Engineer: Which surface of the target does this antibody Fv cover? The target comes from Cucujiformia Mediator of RNA polymerase II transcription subunit 15.

Target: MADYSWRTRTFRQSIVGKIGEAVRKSGMRTPKNSKEMEKHIFQQAKNQEEYLILVARLIIHIRDMRSRL

Starting design: VH: EVQLVESGGGLVQPGGSLRLSCAASGFSLDDYIIHWVRQAPGKGLEWVAAILVDLDFTYYADSVKGRFTISADTSKNTAYLQMNSLRAEDTAVYYCSRYNPLTGSTVWGQGTLVTVSS VL: DIQMTQSPSSLSASVGDRVTITCRASQDIGDNLAWYQQKPGKAPKLLIYSADTLHSGVPSRFSGSRSGTDFTLTISSLQPEDFATYYCQQNNLLRITFGQGTKVEIK

Structure prediction before any mutation:
């Protein structure tokens, strides 16, 4: 049975929170908010594994921009 | 400098348990994916488990699912592999590896030997 | 699972030879492919990541390339220290997988 827990509002909101934390710590000024960034990833991912790797890439990208500032 | 150091390997009887540690320095485990990879004597590399530390999400190879548990303690900057119900085929050098999912680059420890034998 | 079919399983070559090792992925992995060198008793050493990006400190005689799901590691002029086993590894998914390895031996 495929695990669909990653599609729930509660789980997605927790991921939005993680992205938001990374954005706030980076000092990055982006026109997109954390919810929009998560929504883009959610629409692209076909399963949980794809969703999580895309989220991880985004968070590390945001953190990497902070270390360069 | 960025470094990973595995420890906790040793000789154990079939059915036994062992906990491996992967102590990280020079970076935060929160920022990366940690893999355990093993290599049986004279054999190739076999992936065992992964943890997305920040998200607290784990994945396992079918050969170890239900017997092994990967975890991390961010306060100690250390990842772990709890190995239960060990079998002879689990005999290998166990490496931990830091994976950067943005760049694709990795950092590896030097490995710790686990021998499962009567 | 994404299977990586690596070939050949072994080869014999002389110092100075051009050596080519291939890996084929069972599905599209983009550029999410790394190459490792491993000598007996040592941890794998990263050579190339992102299919064609040379890791820091790796000699320029090593190069990687991609054509679709086929990936190639090339050593342009084999040196004595290059006799080792080489592995490809995909990291397109969290469940990573390795090729079976290619042992490069002195002729």
């Amino acid at each position: 049975m495929a695990d669909y827990s990653w599609r729930t509002r509660t789980f997605r909101q927790s991921i939005v929170g993680k992205i938001g934390e990374a954005v706030r710590k980076s000092g990055m000024r982006t026109p997109k908010n954390s919810k929009e960034m998560e929504k883009h990833i959610f629409q692209q991912a076909k399963n949980q594994e794809e969703y999580l790797i895309l989220v991880a890439r985004l968070i590390i990208h945001i953190r990497d921009m902070r270390s360069r500032l | 400098e960025v470094q990973l150091v595995e420890s906790g390997g040793g000789l154990v009887q079939p059915g036994g348990s062992l906990r491996l540690s992967c102590a990280a320095s020079g970076f935060s485990l929160d920022d990366y994916i940690i893999h355990w990879v093993r290599q049986a004597p004279g054999k190739g590399l076999e992936w065992v488990a992964a943890i997305l530390v920040d998200l607290d999400f784990t994945y396992y190879a079918d050969s170890v699912k239900g017997r092994f548990t990967i975890s991390a303690d961010t306060s100690k900057n250390t990842a772990y592999l709890q190995m239960n119900s060990l079998r002879a085929e689990d005999t290998a050098v166990y490496y931990c590896s830091r994976y950067n999912p943005l760049t694709g680059s990795t950092v590896w420890g030097q490995g710790t030997l686990v021998t499962v034998s009567s | 699972d994404i299977q990586m079919t690596q070939s050949p399983s072994s080869l014999s070559a002389s110092v100075g030879d051009r050596v080519t090792i291939t890996c084929r992925a069972s599905q599209d992995i983009g550029d999410n492919l790394a190459w490792y060198q491993q000598k007996p008793g040592k941890a794998p050493k990263l050579l190339i990541y992102s299919a064609d990006t040379l890791h820091s400190g790796v000699p320029s005689r090593f190069s990687g390339s991609r054509s679709g799901t086929d990936f190639t590691l090339t050593i342009s002029s084999l040196q004595p220290e290059d006799f080792a086993t080489y592995y490809c590894q995909q990291n397109n998914l969290l469940r990573i997988t390795f090729g079976q390895g290619t042992k490069v031996e002195i002729k």

Analyst: A mostly helical face, where target Leu52, Ile53, Ala56 and Ile60 form a hydrophobic strip bordered by charged Lys18, Glu49, Arg57 and Arg63. Numbering is sequential along each chain. All structures and binding outcomes here are computed, not measured. Each trial alters the template, the best design so far.

Engineer: Does heavy phenylalanine 57 to alanine improve binding, or is it a liability?

Analyst: It improves predicted binding and enters the template. This CDR-H2 ring lies against target Gln48 and Leu52, whereas alanine only grazes Leu52. The light chain gains contacts with target Glu49, Glu50 and Arg57, so removing bulk may let the antibody settle better.

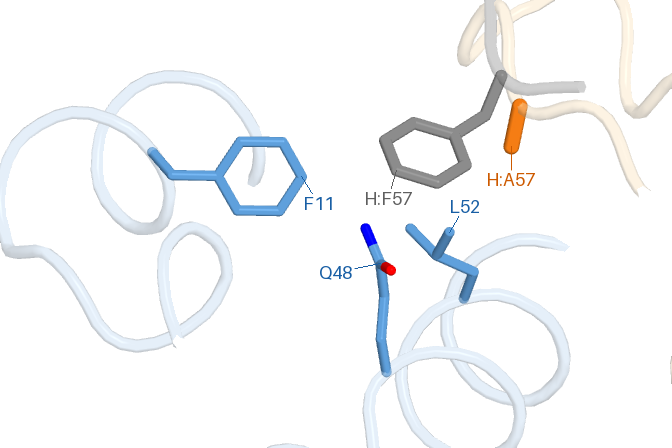
Heavy phenylalanine 57 to alanine near target Phe11, Gln48 and Leu52, with the old side chain gray, the new orange and the target's residues blue. These views use one predicted model apiece and draw its polar contacts as dashes; the text follows the consensus of the predictions, so the two can differ.

Engineer: What would you expect from light asparagine 92 to lysine?

Analyst: Expect roughly unchanged binding, so asparagine stays. This CDR-L3 position trades a backbone hydrogen bond to target Arg57 for glancing contact with Ile53 and Arg57, suggesting the bond is dispensable.

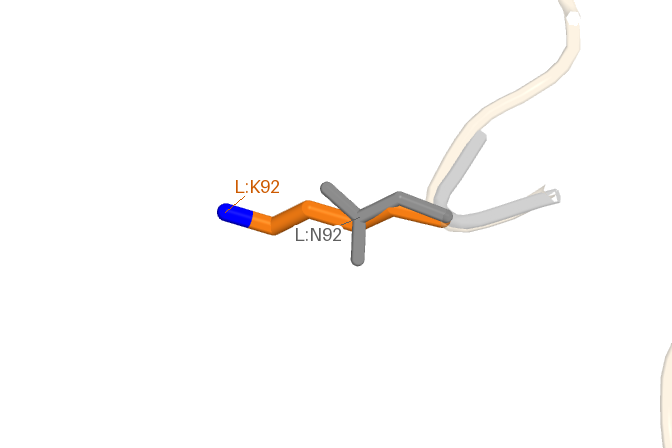
Light asparagine 92 to lysine, with no target residue close enough to draw.

Engineer: Should heavy leucine 55 to arginine keep, gain or lose binding?

Analyst: It is predicted to lose a great deal. The CDR-H2 leucine rests against target Lys18 and Val55. The variant cannot be placed reliably, but a positive charge plausibly suits neither neighbor.

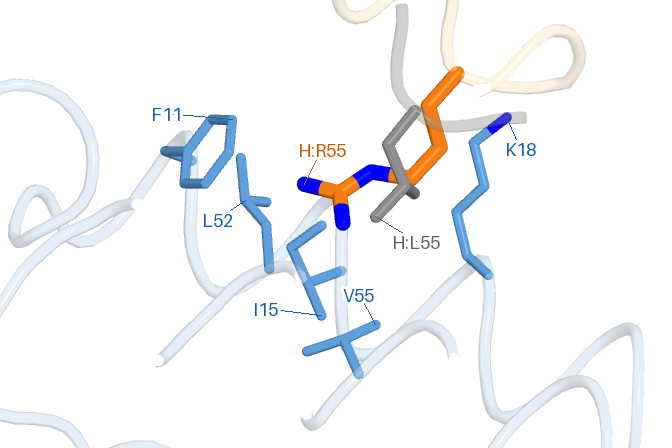
Heavy leucine 55 to arginine, overlaid on the template's pose, near target Lys18, Leu52 and Val55.

Engineer: True or false: heavy aspartate 54 to glycine strengthens binding.

Analyst: False; predicted binding is essentially unchanged, and the template stands. CDR-H2 loses salt bridges to target Lys18 and Arg63 but keeps its backbone hydrogen bond to Lys18. New contacts, heavy Tyr32 with target Ile60 and heavy Leu55 with target Ala56, may compensate.

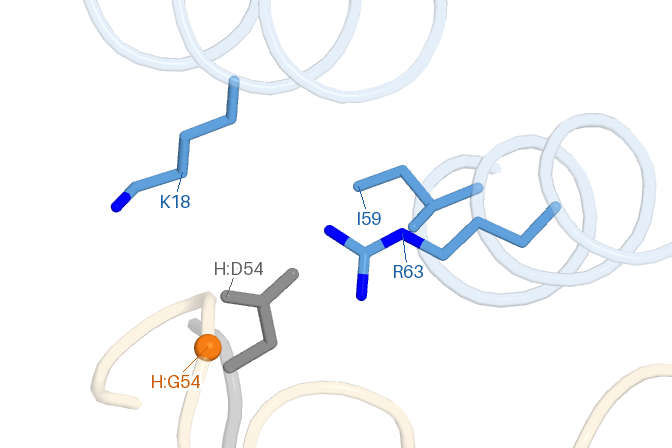
Heavy aspartate 54 to glycine near target Lys18, Ile59 and Arg63.

Engineer: Classify heavy tyrosine 59 to serine: affinity-enhancing, affinity-reducing or neutral?

Analyst: Affinity-reducing, as modeled. The CDR-H2 ring leans on target Glu49, while serine hydrogen-bonds to it instead. Light Leu94 also loses its packing against target Glu49 and Ile53, and light Asn92 its bond to target Arg57, so the ring may brace the neighboring interface.

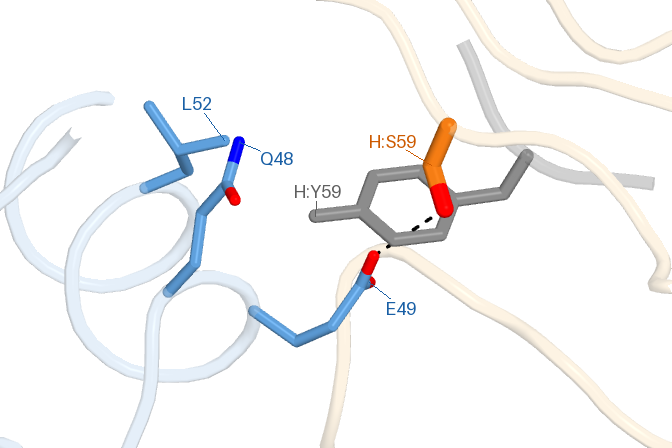
Heavy tyrosine 59 to serine near target Gln48, Glu49 and Leu52.

Engineer: Does light leucine 94 to isoleucine lose affinity?

Analyst: No, it gains predicted affinity and joins the template. Both CDR-L3 residues nestle against target Glu49 and Ile53, with a backbone hydrogen bond to Glu49. Heavy Leu55 loses contact with target Lys18. The contacts don't explain the gain, though isoleucine's branching may fit better.

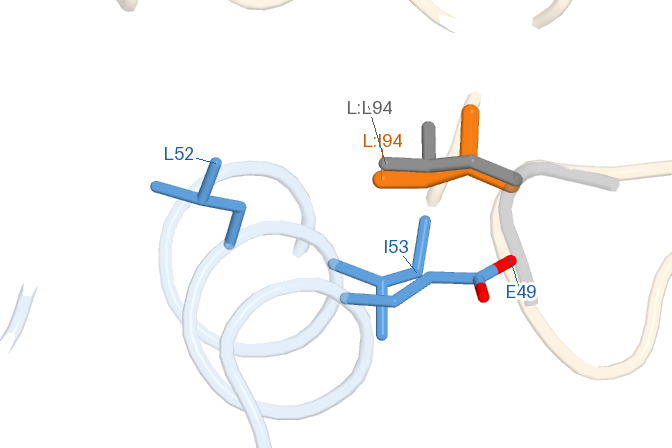
Light leucine 94 to isoleucine near target Glu49, Leu52 and Ile53.

Engineer: Is heavy leucine 102 to tryptophan an improvement or a liability?

Analyst: Neither; the prediction is neutral, so leucine stays. Tryptophan keeps the CDR-H3 contacts with target Ile60 and His61, reaches Arg57 and hydrogen-bonds to His61. Heavy Leu52 separates from target Leu52, however, perhaps offsetting those additions.

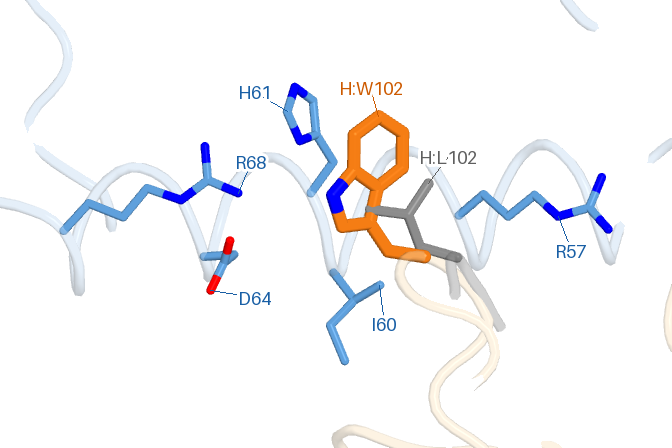
Heavy leucine 102 to tryptophan near target Arg57, Ile60 and His61.

Engineer: What should I expect from light asparagine 92 to isoleucine?

Analyst: Expect similar binding, and no change of template. The backbone hydrogen bond to target Arg57 survives without a polar side chain, while heavy Pro101 shifts its packing from target Ala56 to Ile53.

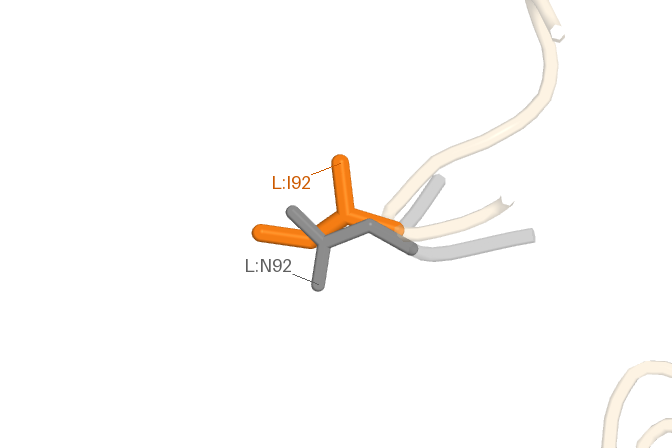
Light asparagine 92 to isoleucine, with no target residue within drawing range.

Engineer: Would heavy tyrosine 59 to asparagine keep, gain or lose binding?

Analyst: Lose it, by a large predicted margin. The ring's packing against target Glu49 disappears, and asparagine finds no lasting partner. A backbone hydrogen bond gained between heavy Asp30 and target Arg63 apparently cannot make up for that.

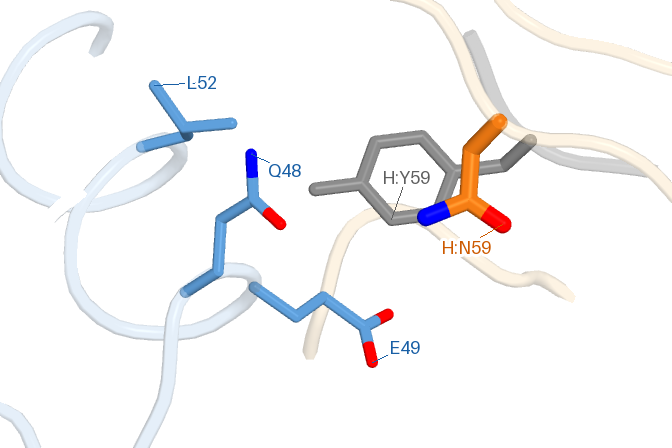
Heavy tyrosine 59 to asparagine near target Gln48, Glu49 and Leu52.

Engineer: True or false: heavy leucine 102 to phenylalanine tightens binding.

Analyst: False; modeled binding is about the same, and leucine remains. Both cover target Ile60 and His61. Elsewhere, contacts form with target Arg57 and lapse with Glu50 and Leu52. Leucine seems to supply enough hydrophobic surface already.

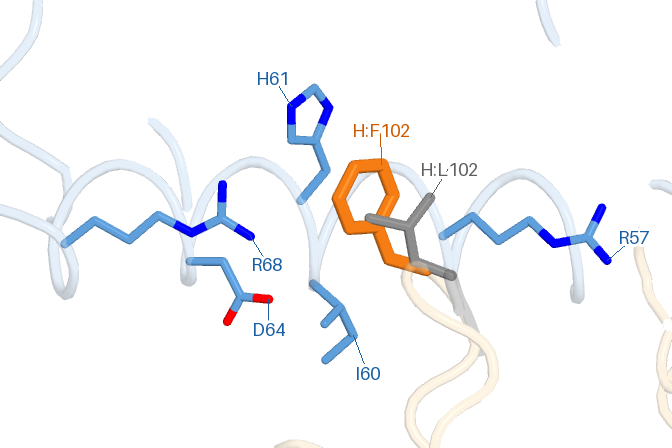
Heavy leucine 102 to phenylalanine near target Arg57, Ile60 and His61.

Engineer: How would you classify heavy alanine 57 to lysine?

Analyst: Strongly affinity-reducing, in the prediction. Where alanine skims target Leu52, lysine presses against Phe11 and Leu52, probably paying to hold a charge against nonpolar groups. The backbone bond to target Arg57 also moves from light Asn92 to Asn91, and light Leu93 leaves target Glu50.

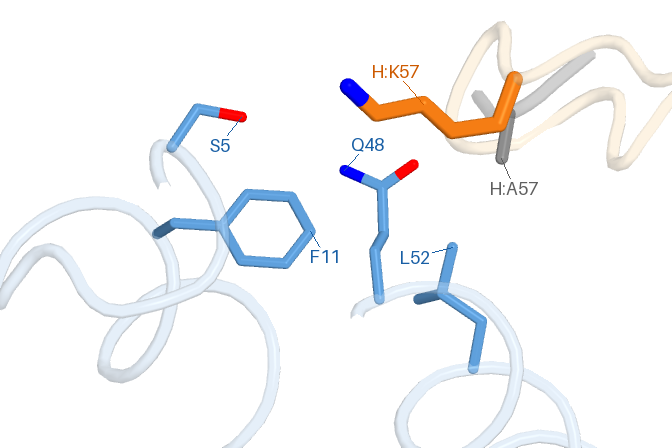
Heavy alanine 57 to lysine near target Phe11, Gln48 and Leu52.

Engineer: Does heavy aspartate 54 to methionine cost affinity?

Analyst: No, predicted affinity is preserved, though the swap isn't adopted. The salt bridge and backbone bond to target Lys18 give way to packing against Ala56, Ile59 and Ile60, while heavy Asp30 gains a salt bridge to target Arg63. The exchange appears even.

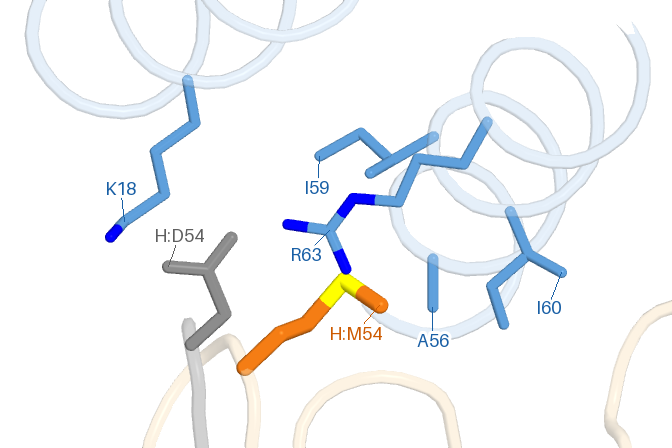
Heavy aspartate 54 to methionine near target Lys18, Ala56, Ile59 and Ile60.

Engineer: Does light asparagine 92 to serine help or hurt?

Analyst: Neither, by prediction, so the template holds. Serine keeps the backbone bond to target Arg57, and contacts lost elsewhere with target Glu50 and Leu52 seem to cost little.

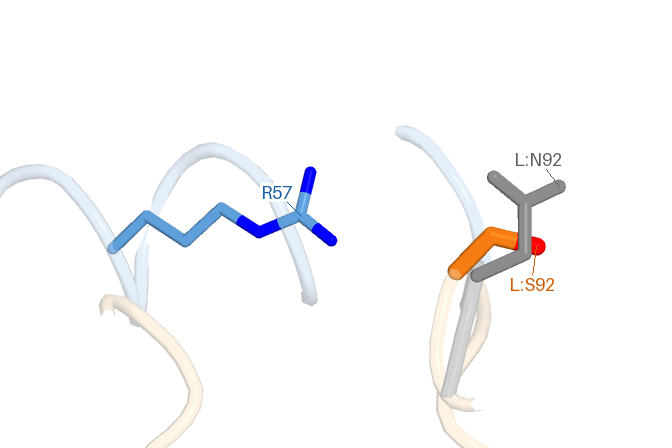
Light asparagine 92 to serine near target Arg57.

Engineer: What would you expect of light isoleucine 94 to lysine?

Analyst: Expect much weaker binding. Isoleucine fits against target Glu49 and Ile53, while the variant has no dependable modeled placement. Despite the target's nearby glutamates, this spot seems to need hydrophobic shape more than an opposite charge.

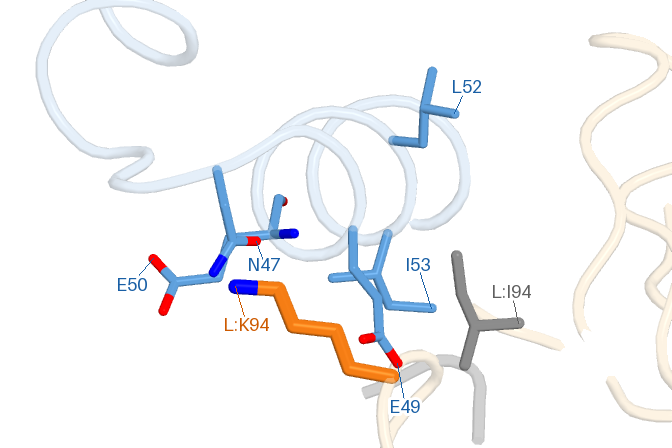
Light isoleucine 94 to lysine, overlaid on the template's pose, near target Glu49, Glu50 and Ile53.

Engineer: Is heavy aspartate 54 to isoleucine likely to keep, gain or lose binding?

Analyst: It is predicted to gain, and becomes the template. Isoleucine gives up the polar bonds to target Lys18 and sits against Ala56, Ile59 and Arg63. Heavy Leu52 replaces heavy Pro101 on target Ala56, heavy Leu55 regains target Lys18, and light Asn92 releases target Arg57. Since methionine only breaks even, compact branching may matter beyond hydrophobicity.

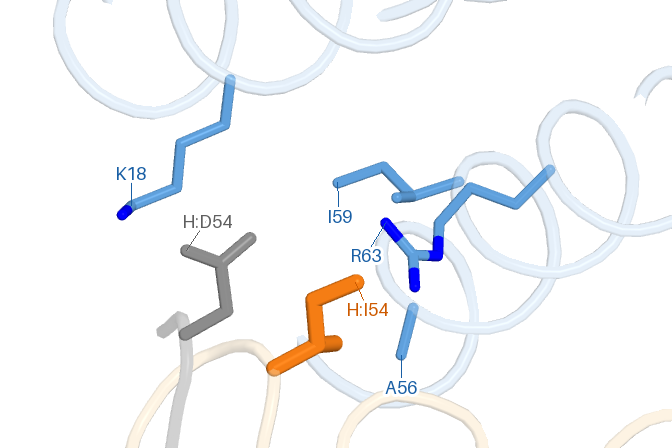
Heavy aspartate 54 to isoleucine near target Lys18, Ala56, Ile59 and Arg63.

Engineer: True or false: heavy leucine 52 to phenylalanine strengthens binding.

Analyst: False; predicted binding gets far weaker. This CDR-H2 leucine touches target Leu52 and Ala56, but the ring keeps only Ala56. Heavy Ile54 loses target Ala56 and heavy Leu102 loses target Arg57, suggesting the extra bulk disturbs the fit.

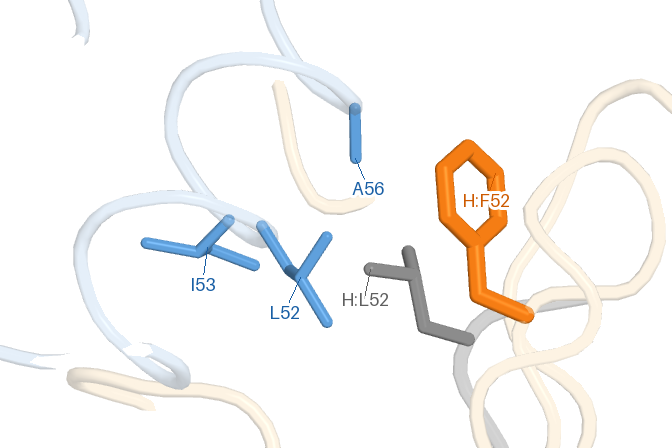
Heavy leucine 52 to phenylalanine near target Leu52, Ile53 and Ala56.

Engineer: Is light histidine 55 to glutamate enhancing, reducing or neutral?

Analyst: Neutral in the model, and not carried forward. Neither residue at this CDR-L2 position makes sustained contact with the target, which probably explains the indifference.

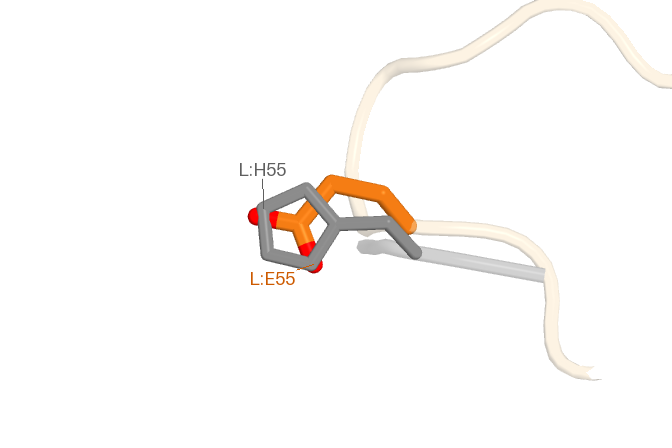
Light histidine 55 to glutamate, with no target residue near enough to show.

Engineer: Does heavy proline 101 to glycine lose affinity?

Analyst: Yes, predicted affinity falls sharply. Proline rests on target Ile60 and makes a backbone hydrogen bond to Arg57, whereas glycine merely brushes both. Losing the ring probably loosens CDR-H3 too, outweighing contacts gained elsewhere with target Lys18, Arg57 and Arg63.

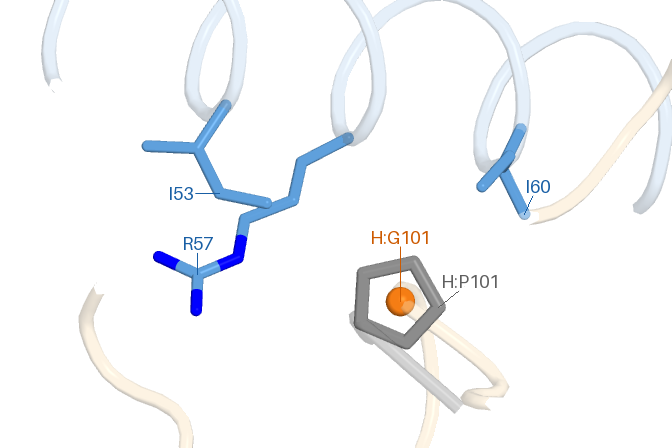
Heavy proline 101 to glycine near target Ile53, Arg57 and Ile60.

Engineer: Which design is best overall?

Analyst: The one combining heavy phenylalanine 57 to alanine, light leucine 94 to isoleucine and heavy aspartate 54 to isoleucine. Its interface is confidently modeled, and its predicted binding is far better than the starting design's.

Final design: VH: EVQLVESGGGLVQPGGSLRLSCAASGFSLDDYIIHWVRQAPGKGLEWVAAILVILDATYYADSVKGRFTISADTSKNTAYLQMNSLRAEDTAVYYCSRYNPLTGSTVWGQGTLVTVSS VL: DIQMTQSPSSLSASVGDRVTITCRASQDIGDNLAWYQQKPGKAPKLLIYSADTLHSGVPSRFSGSRSGTDFTLTISSLQPEDFATYYCQQNNLIRITFGQGTKVEIK

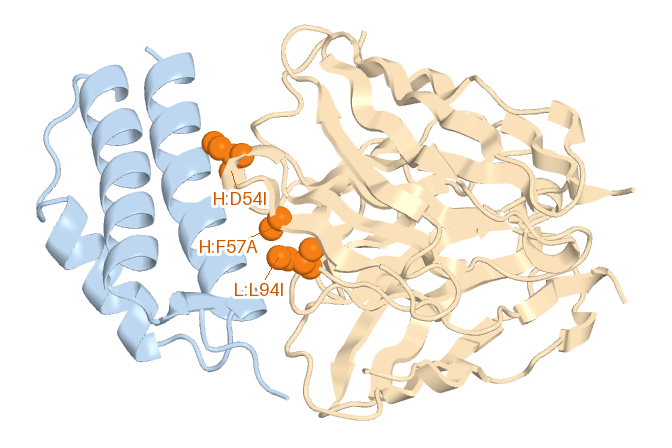
The final complex, target pale blue and binder pale orange, with side chains that differ from the start as orange spheres.

Engineer: So what does this target want from a binder?

Analyst: The predictions favor medium-sized hydrophobic side chains along its helical strip. Heavy Leu52, Ile54 and Leu55 surround target Ala56, heavy Pro101 and Leu102 cover target Arg57 and Ile60, and light Ile94 meets target Ile53. At one end, target Glu49 is held by the heavy Tyr59 ring and light Leu93, Ile94 and Arg95, through packing, backbone hydrogen bonds and the arginine's salt bridge. At the other, heavy Asp31 pairs with target Arg63. Heavy position 57 does best small.

They disfavor positive charges at heavy 55, heavy 57 and light 94, a bulky ring at heavy 52, small polar residues at heavy 59 and glycine at heavy 101. Aromatics at heavy 102 and the swaps tried at light 92 and light 55 are tolerated but bring no predicted gain.